The target is a sulfotransferase family protein from Gemmobacter.

Target sequence: MPVYTIAGRRILFVHVPKTGGMAISAALQQAGDMRFDAPVRHDGHRFQPRHAAADTITSFYDTDWFDFIFLVVRDPVARAVSEYRYQRRKSGLHLARLIGFDTWLARALSRSAKDPSHRDNHFRPQTDFLLPQAQVFRYEDGLSAPLEALSALTGLDLTARLALRNPSPEPPFTPSDRSLDRLATAYRRDFETFGYPRPCP

Starting antibody Fv, with heavy (HC) and light (LC) chains each numbered sequentially: VH: QVQLQQSGAELVKPGASVKISCKASGYTSDYYAINWVKQRPGKGLEWIGQIYPALGLTNYNGKFKGKATLTADKSSSTAYMQFSSLTSEDSAVYFCAREDLEGDEYIEYWGQGTTLTVSS VL: DIQMTQTTSSLSASLGDRVSISCRASQDIDDDLNWYQQKPDGTVKLLIHYVSSLQSGVPSRFSGSGFGTDYSLTITNLEQEDIATYFCQQDNRSPRTFGAGTKLEIK

Predicted starting complex, target first:
Amino acid sequence: MPVYTIAGRRILFVHVPKTGGMAISAALQQAGDMRFDAPVRHDGHRFQPRHAAADTITSFYDTDWFDFIFLVVRDPVARAVSEYRYQRRKSGLHLARLIGFDTWLARALSRSAKDPSHRDNHFRPQTDFLLPQAQVFRYEDGLSAPLEALSALTGLDLTARLALRNPSPEPPFTPSDRSLDRLATAYRRDFETFGYPRPCP
Amino acid sequence: QVQLQQSGAELVKPGASVKISCKASGYTSDYYAINWVKQRPGKGLEWIGQIYPALGLTNYNGKFKGKATLTADKSSSTAYMQFSSLTSEDSAVYFCAREDLEGDEYIEYWGQGTTLTVSS
Amino acid sequence: DIQMTQTTSSLSASLGDRVSISCRASQDIDDDLNWYQQKPDGTVKLLIHYVSSLQSGVPSRFSGSGFGTDYSLTITNLEQEDIATYFCQQDNRSPRTFGAGTKLEIK
């Protein structure tokens, strides 16, 4: 959970994996100081990761300390496909290079059900990152939207700092009907809470 | 409980070949990779590559491609690294290390290291 | 290749102290950052994966932090057994790369 001070404003970006957060983080780091010393409760031996969920954030910070809290969410099917493609291009040999999407997804969701923090929260439902005060932006509406909101708050032009990232092309594929059912079940609250259409088999 | 046992120290002449072994024990899953890492004194650590023994699939650091050859014997749970055309720059400690491919996929358990000395 | 830079090659501290070891990546590595401990006898142990996730059996006085390109390992209440060299390593892009290491000595 990256914390920034920009023009004296305290900003919490709740970084949901695979929703364009890298481009947003880059823009924020150019505009202000990233903070790890916010005056909040701390047990002295644990640091909260980039992709901290809401329960972890509230255990570490008083969220009333922030002037602006936001997250970017994404269609849960597209997010899962993005994770598969990400793992295929990471260093080393990963199951995503050895098995197809449908088999990989079944194993990943089964593992995440037992350990929600599996793979640095990359399979965690997006509703787990939602704080009551947070403004929600959708990846599909464009990444300039959160930067426009921050520009209005800070009086700086943050949208000029947005660098577009074009991933390497990979062949298109369609998840199987069974995988769509698994995603609809595992991420039911994401579809409902963020207004994404549920996939139809 | 997972243990990686490497073959003993090697003293060889320039131009020779050497094969270092890494035997895994105490593990029940086939979904693992063996990584190889070079350490020269004062030079830090260099990743050589990895092998998935179940299928013999390899991934090399381009710096070591053509220099190192990674193989495995699935039946004995043993991975091998072979170097050819050795020079004094190959004198180092070589580690094998295990990565769980079903977990978070990081290099986790390390062998004790094998010292290779290439001496004129 | 992603370069991993540990600008401090050695660090000296007293028992009970708090120290931090810095690591910088040449580009954003999206939490794919691990910390390794190499004892004087040469044995290597994974301490932390994904920036801040402690491995089983690692004392809670070890912690990791960082974001983007800038990462750190913090050790509180230093003990004699903490004499070692500490390496950061990235998993974001092939080839996997390590920092040059920071040797910790206790007075």

Every structure and binding outcome here is a computer prediction, and none is measured.

Round one is HC E102D+E105R with LC R93S, and once these replacements are made, the binder is predicted to grip far more loosely. In the parent, our best design so far, HC Glu102 and HC Glu105 form salt bridges with the target's Arg107 and Arg119. (Residues without a chain label are always the target's.) Reversing a charge may hurt, but the variant has no reliable pose to inspect.

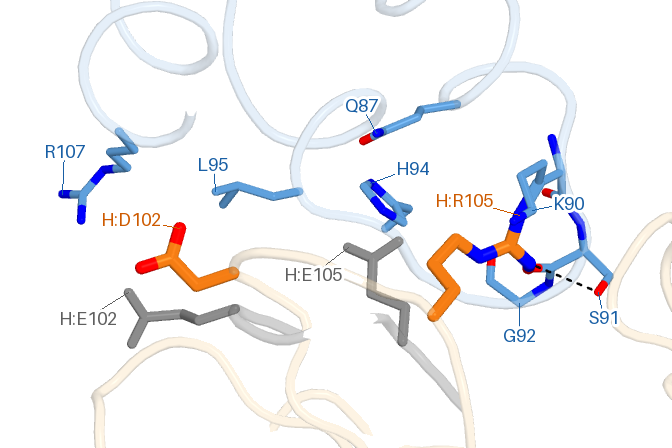
HC E105R+E102D near the target's His94, Leu95 and Arg107, with old side chains gray, new ones orange and target residues blue. The close-ups each come from a single predicted structure, whose polar contacts are dashed; some don't hold up in repeat predictions, and the text doesn't count them.

Round two compares HC E102D+G103E+D104Q with the parent, and predicted binding is weaker. HC Gly103 and HC Asp104 both hydrogen-bond to Arg119 in the parent. The altered loop may disturb this, though the new pose is too uncertain to tell.

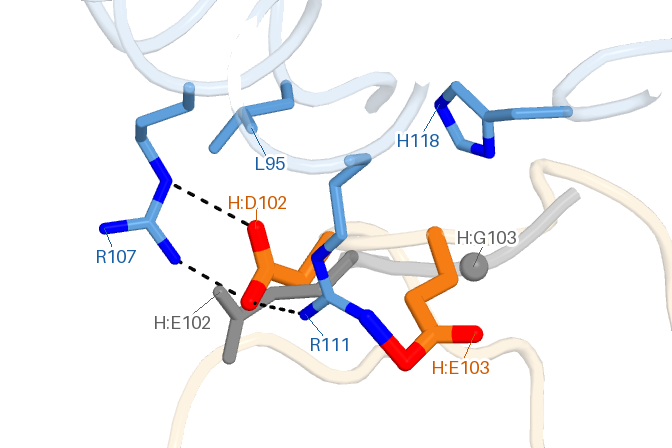
HC E102D+G103E near the target's Arg107, Arg111 and His118.

Under HC A33T+E102D, in round three, predicted affinity rises. HC Thr33 packs against Leu93, where alanine had no steady contact, and the shorter HC Asp102 keeps the Arg107 salt bridge. HC Leu101 also settles onto Leu95. Better coverage of these leucines plausibly helps, and this becomes the parent.

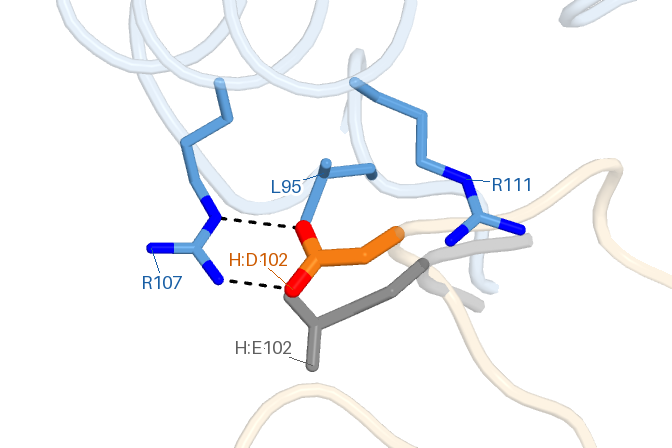
HC E102D near the target's Leu95, Arg107 and Arg111.

With HC G103D and LC H49Q+D91S in place, round four's predicted binding is far weaker. HC Gly103 only grazes Arg111, His118 and Arg119, LC Asp91 grazes Lys90, and LC His49 has no steady partner. No dependable pose emerges, and such faint contacts don't explain the loss.

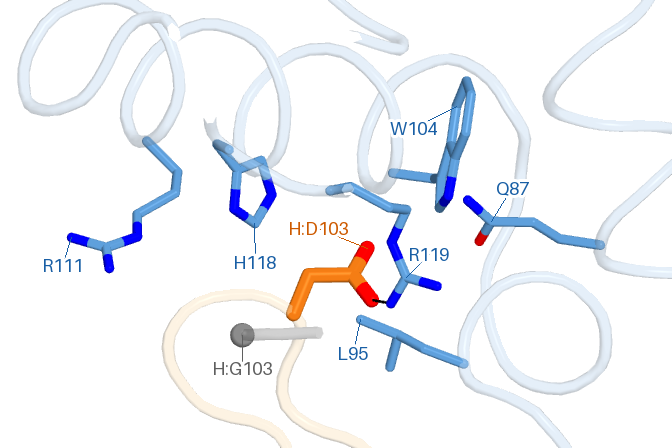
HC G103D near the target's Arg111, His118 and Arg119.

Once round five introduces HC L57F+N59D and LC D32L, the modelled grip is much looser. Leucine cannot keep LC Asp32's salt bridge to Lys90, and HC Asp59 would put a charge where asparagine lay against Leu93. Either could cost binding, but the pose is unresolved.

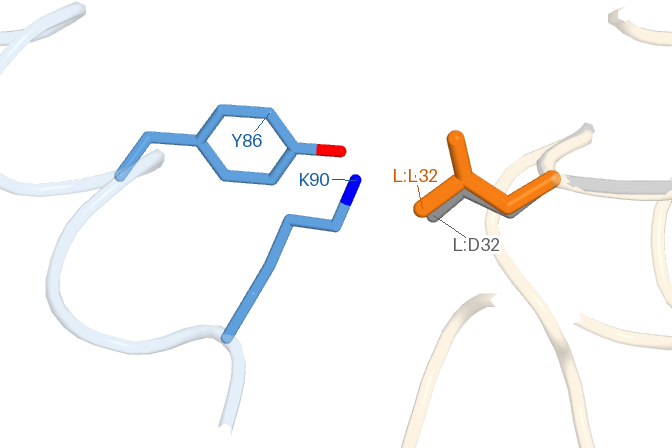
LC D32L laid onto the earlier pose, beside the target's Tyr86 and Lys90.

Round six, HC Y31D+Q50M+Y52W, is predicted to do far worse than the parent. HC Asp31 gains a salt bridge to Arg107 but gives up tyrosine's packing on Leu95. HC Met50 loses glutamine's hydrogen bond to the Leu93 backbone, the bulkier HC Trp52 touches Leu95 as well as Leu98, and the binder shifts. Extra salt bridges apparently cannot make up for the disturbed fit.

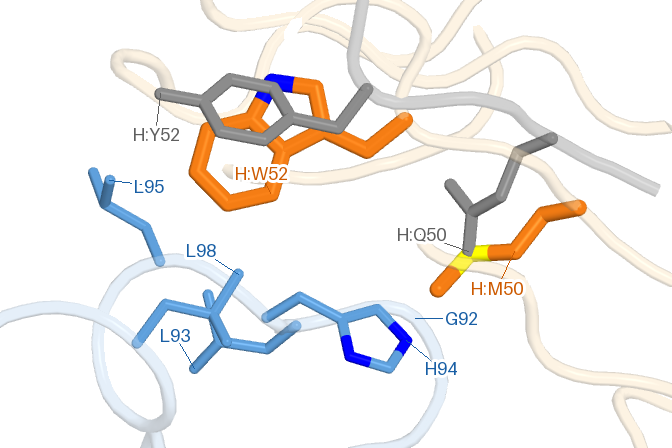
HC Y52W+Q50M near the target's Gly92, Leu93, Leu95 and Leu98.

Under round seven's HC N59Y+L101F and LC D31A, computed affinity drops sharply. Aromatic rings replace the smaller side chains touching Leu93 and Leu95, and alanine cannot keep LC Asp31's salt bridge to Arg50. Crowding is possible, but there is no trustworthy pose to confirm it.

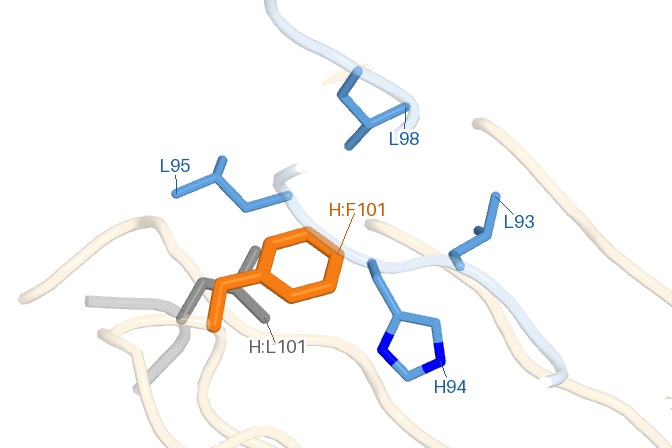
HC L101F near the target's Leu93, His94, Leu95 and Leu98.

With HC D104Q+Y106G and LC I29T in place, round eight's predicted binding is stronger. HC Asp104 hydrogen-bonded to His118 and Arg119, whereas glutamine merely brushes Arg111, and the other two positions have no steady contact before or after. HC Tyr31 does gain packing on Ile99, but the contacts hardly explain the improvement. All three replacements are carried forward.

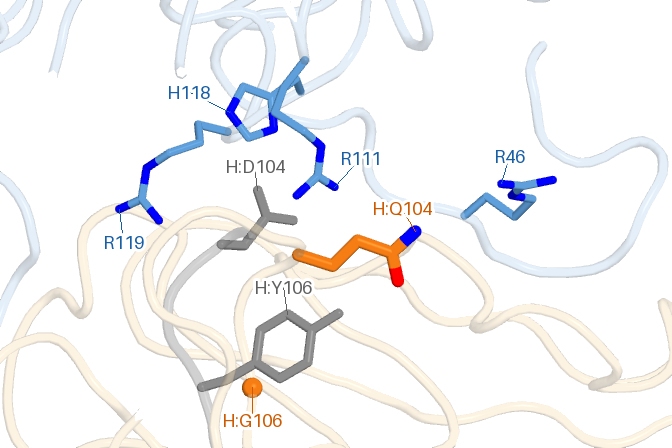
HC D104Q+Y106G near the target's Arg111, His118 and Arg119.

Once round nine adds HC G103E+E105R and LC Q55H, the binder is expected to grip more tightly. HC Glu103 forms a salt bridge with Arg111, which glycine only grazed. HC Arg105 gives up glutamate's bridge to Arg119 and sits near the like-charged Arg111, but LC Asp32 and HC Gln104 now engage Arg119. LC His55 makes no steady contact. Both HC replacements appeared in losing rounds, so their surroundings seem to matter. This is the new parent.

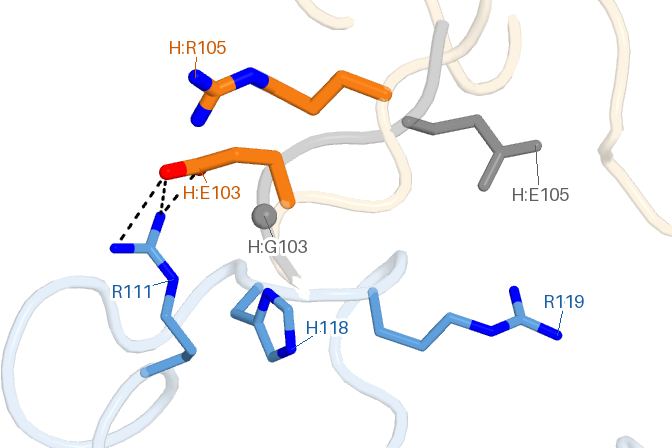
HC G103E+E105R near the target's Arg111, His118 and Arg119.

Round ten sets LC D31E+D91Y against that parent, and the prediction is far worse. LC Glu31 keeps the Arg50 salt bridge but leaves Asp120, while LC Tyr91 packs against Lys90, which aspartate only brushed. LC Ser94 loses its packing on Ser91, and LC Phe67 on Pro2. The larger side chains may be prying these contacts apart.

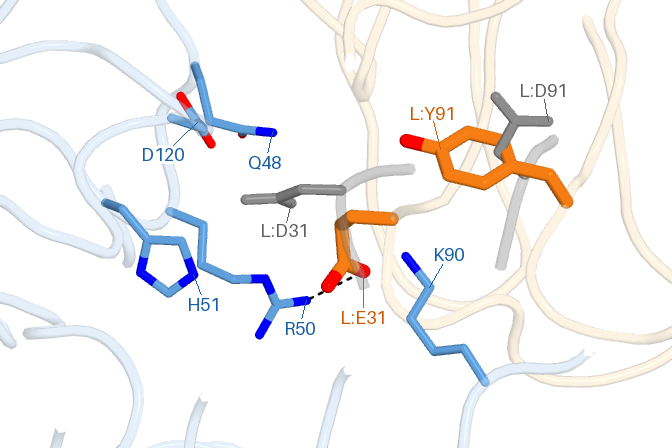
LC D31E+D91Y near the target's Arg50, Lys90 and Asp120.

Under HC A54G+I107L and LC S56I, in round eleven, predicted affinity barely moves. None of these positions steadily touches the target before or after, which fits the result. The parent stays.

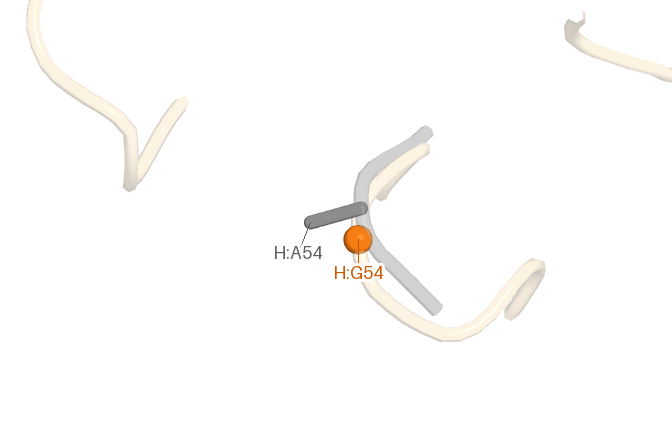
HC A54G, with no target residue close enough to draw.

With HC S29R and LC D31S in place, round twelve's predicted binding is about the same as the parent's. HC Arg29 brings positive charge near Arg107 and Arg111, where serine just grazed Arg107. LC Ser31 loses the Arg50 salt bridge but also removes a negative charge beside Asp120, and those effects may cancel. Neither replacement is kept.

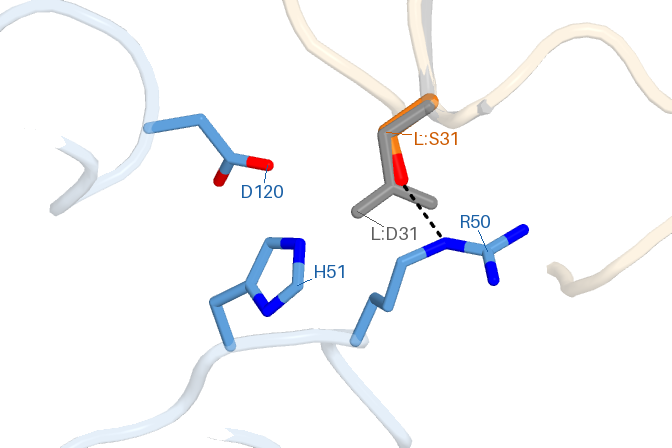
LC D31S near the target's Arg50, His51 and Asp120.

Once round thirteen brings in HC T33S and LC D31N+D32E, the predicted grip loosens. LC Asn31 trades its salt bridge for hydrogen bonds to Arg50 and Asp120, and LC Glu32 keeps the bridges to Lys90 and Arg119. HC Ser33, lacking threonine's methyl group, loses Leu93. That echoes round three, though neither round isolates this position.

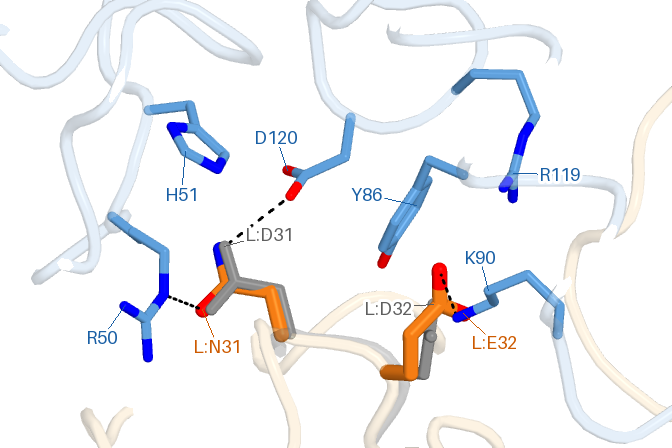
LC D31N+D32E near the target's Arg50, Lys90, Arg119 and Asp120.

Round fourteen, HC Y52M with LC Y50V+N92E, has weaker computed binding than the parent. HC Met52 still touches Leu98, and LC position 92 stays marginal. LC Val50, however, loses tyrosine's hydrogen bond and packing with Arg119, probably for lack of reach and a hydroxyl. The pose shifts, and LC Asp28 loses its bridge to Arg50.

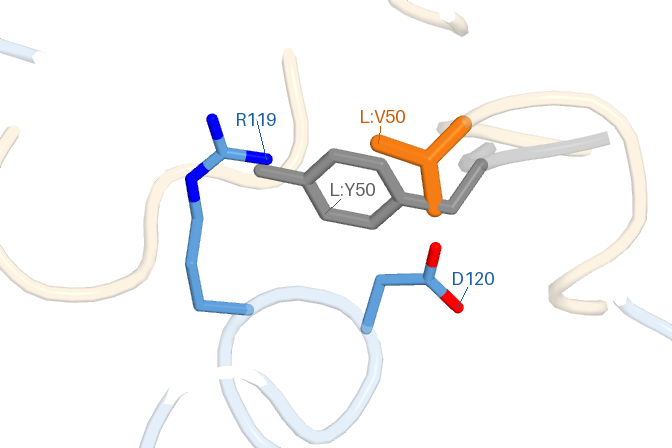
LC Y50V beside the target's Arg119 and Asp120.

Under round fifteen's HC L101S+Q104R, modelled affinity falls steeply. HC Ser101 swaps leucine's packing on Leu95 for a backbone hydrogen bond to His94. HC Arg104 abandons glutamine's hydrogen bonds to Gln87 and Arg119 and moves to Lys90, Ser91 and His94. The binder shifts, also breaking the HC Thr33 contact with Leu93 and the LC Asp32 bridge to Arg119. The new polar contacts look like poor substitutes.

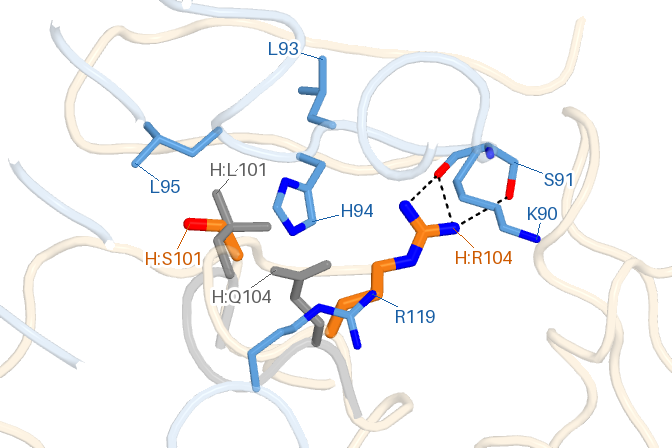
HC Q104R+L101S, with the old binder laid onto the new pose, near the target's Lys90, His94, Leu95 and Arg119.

With HC T33L+T58L and LC D30M in place, round sixteen's predicted binding is far weaker. HC Leu33 still packs against Leu93, and HC position 58 still only skims it. LC Met30 loses aspartate's hydrogen bond to Tyr86 and lies against Arg89, Arg165 and Pro167 in a different pose altogether. A lost polar anchor or added bulk could be responsible.

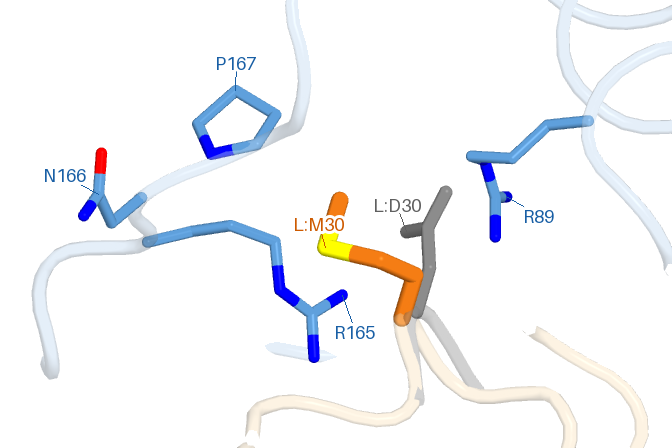
LC D30M, with the old binder laid onto the new pose, near the target's Arg89, Arg165 and Pro167.

Once round seventeen makes HC L101I+Q104G and LC N92D, the expected grip is much looser. HC Ile101 keeps Leu95, and LC position 92 remains marginal, but glycine cannot supply HC Gln104's hydrogen bonds to Gln87 and Arg119. The pose shifts and LC Asp32 again loses Arg119, suggesting that the glutamine helps hold this arginine in place.

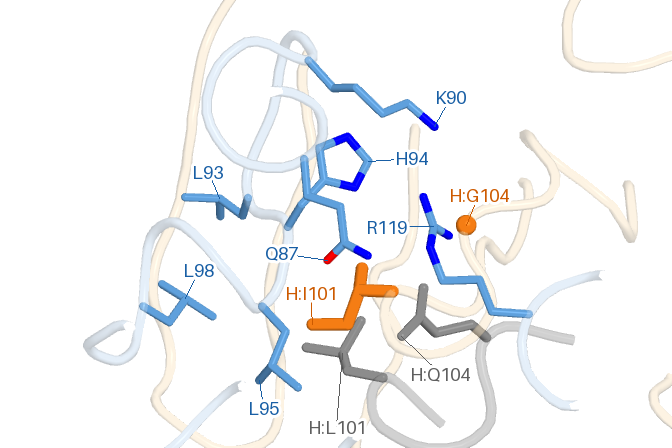
HC L101I+Q104G near the target's Gln87, Leu95 and Arg119.

The best design overall is round nine's, predicted to bind far better than the start, with a confidently modelled interface. It carries HC A33T+E102D+G103E+D104Q+E105R+Y106G and LC I29T+Q55H.

Its sequence is: VH: QVQLQQSGAELVKPGASVKISCKASGYTSDYYTINWVKQRPGKGLEWIGQIYPALGLTNYNGKFKGKATLTADKSSSTAYMQFSSLTSEDSAVYFCAREDLDEQRGIEYWGQGTTLTVSS VL: DIQMTQTTSSLSASLGDRVSISCRASQDTDDDLNWYQQKPDGTVKLLIHYVSSLHSGVPSRFSGSGFGTDYSLTITNLEQEDIATYFCQQDNRSPRTFGAGTKLEIK

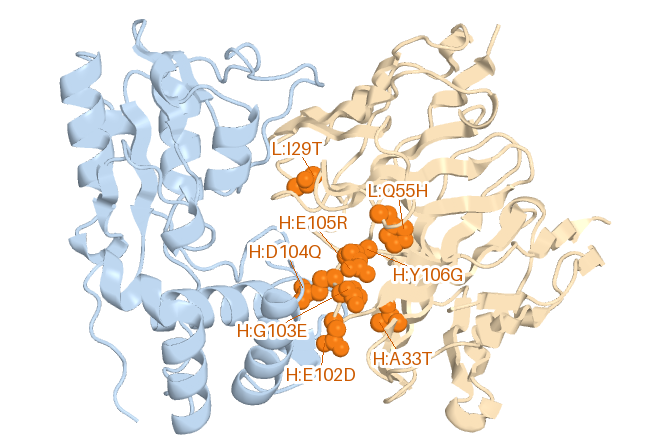
The final complex, with the target pale blue, the binder pale orange and side chains that differ from the start as orange spheres.

So what does this target want? The predictions favor a snug cover for Leu93, Leu95, Leu98 and Ile99, supplied by HC Tyr31, Thr33, Tyr52, Asn59 and Leu101, with HC Gln50 hydrogen-bonding to the Leu93 backbone. They favor acids facing the basic residues: HC Asp102 at Arg107, HC Glu103 at Arg111, LC Asp28 at Arg50, and LC Asp32 between Lys90 and Arg119. Arg119 also takes hydrogen bonds from HC Gln104 and LC Tyr50, while LC Asp30 bonds to Tyr86 and LC Phe67 packs against Pro2, Met34 and Arg50. LC position 31, caught between opposite charges, seems able to do without its acid.

The predictions argue against bulkier side chains around the leucines or at LC position 91, against stripping Arg119 of its partners, and against trading fit for an extra salt bridge. Since every replacement came with others, these preferences remain inferences from combinations.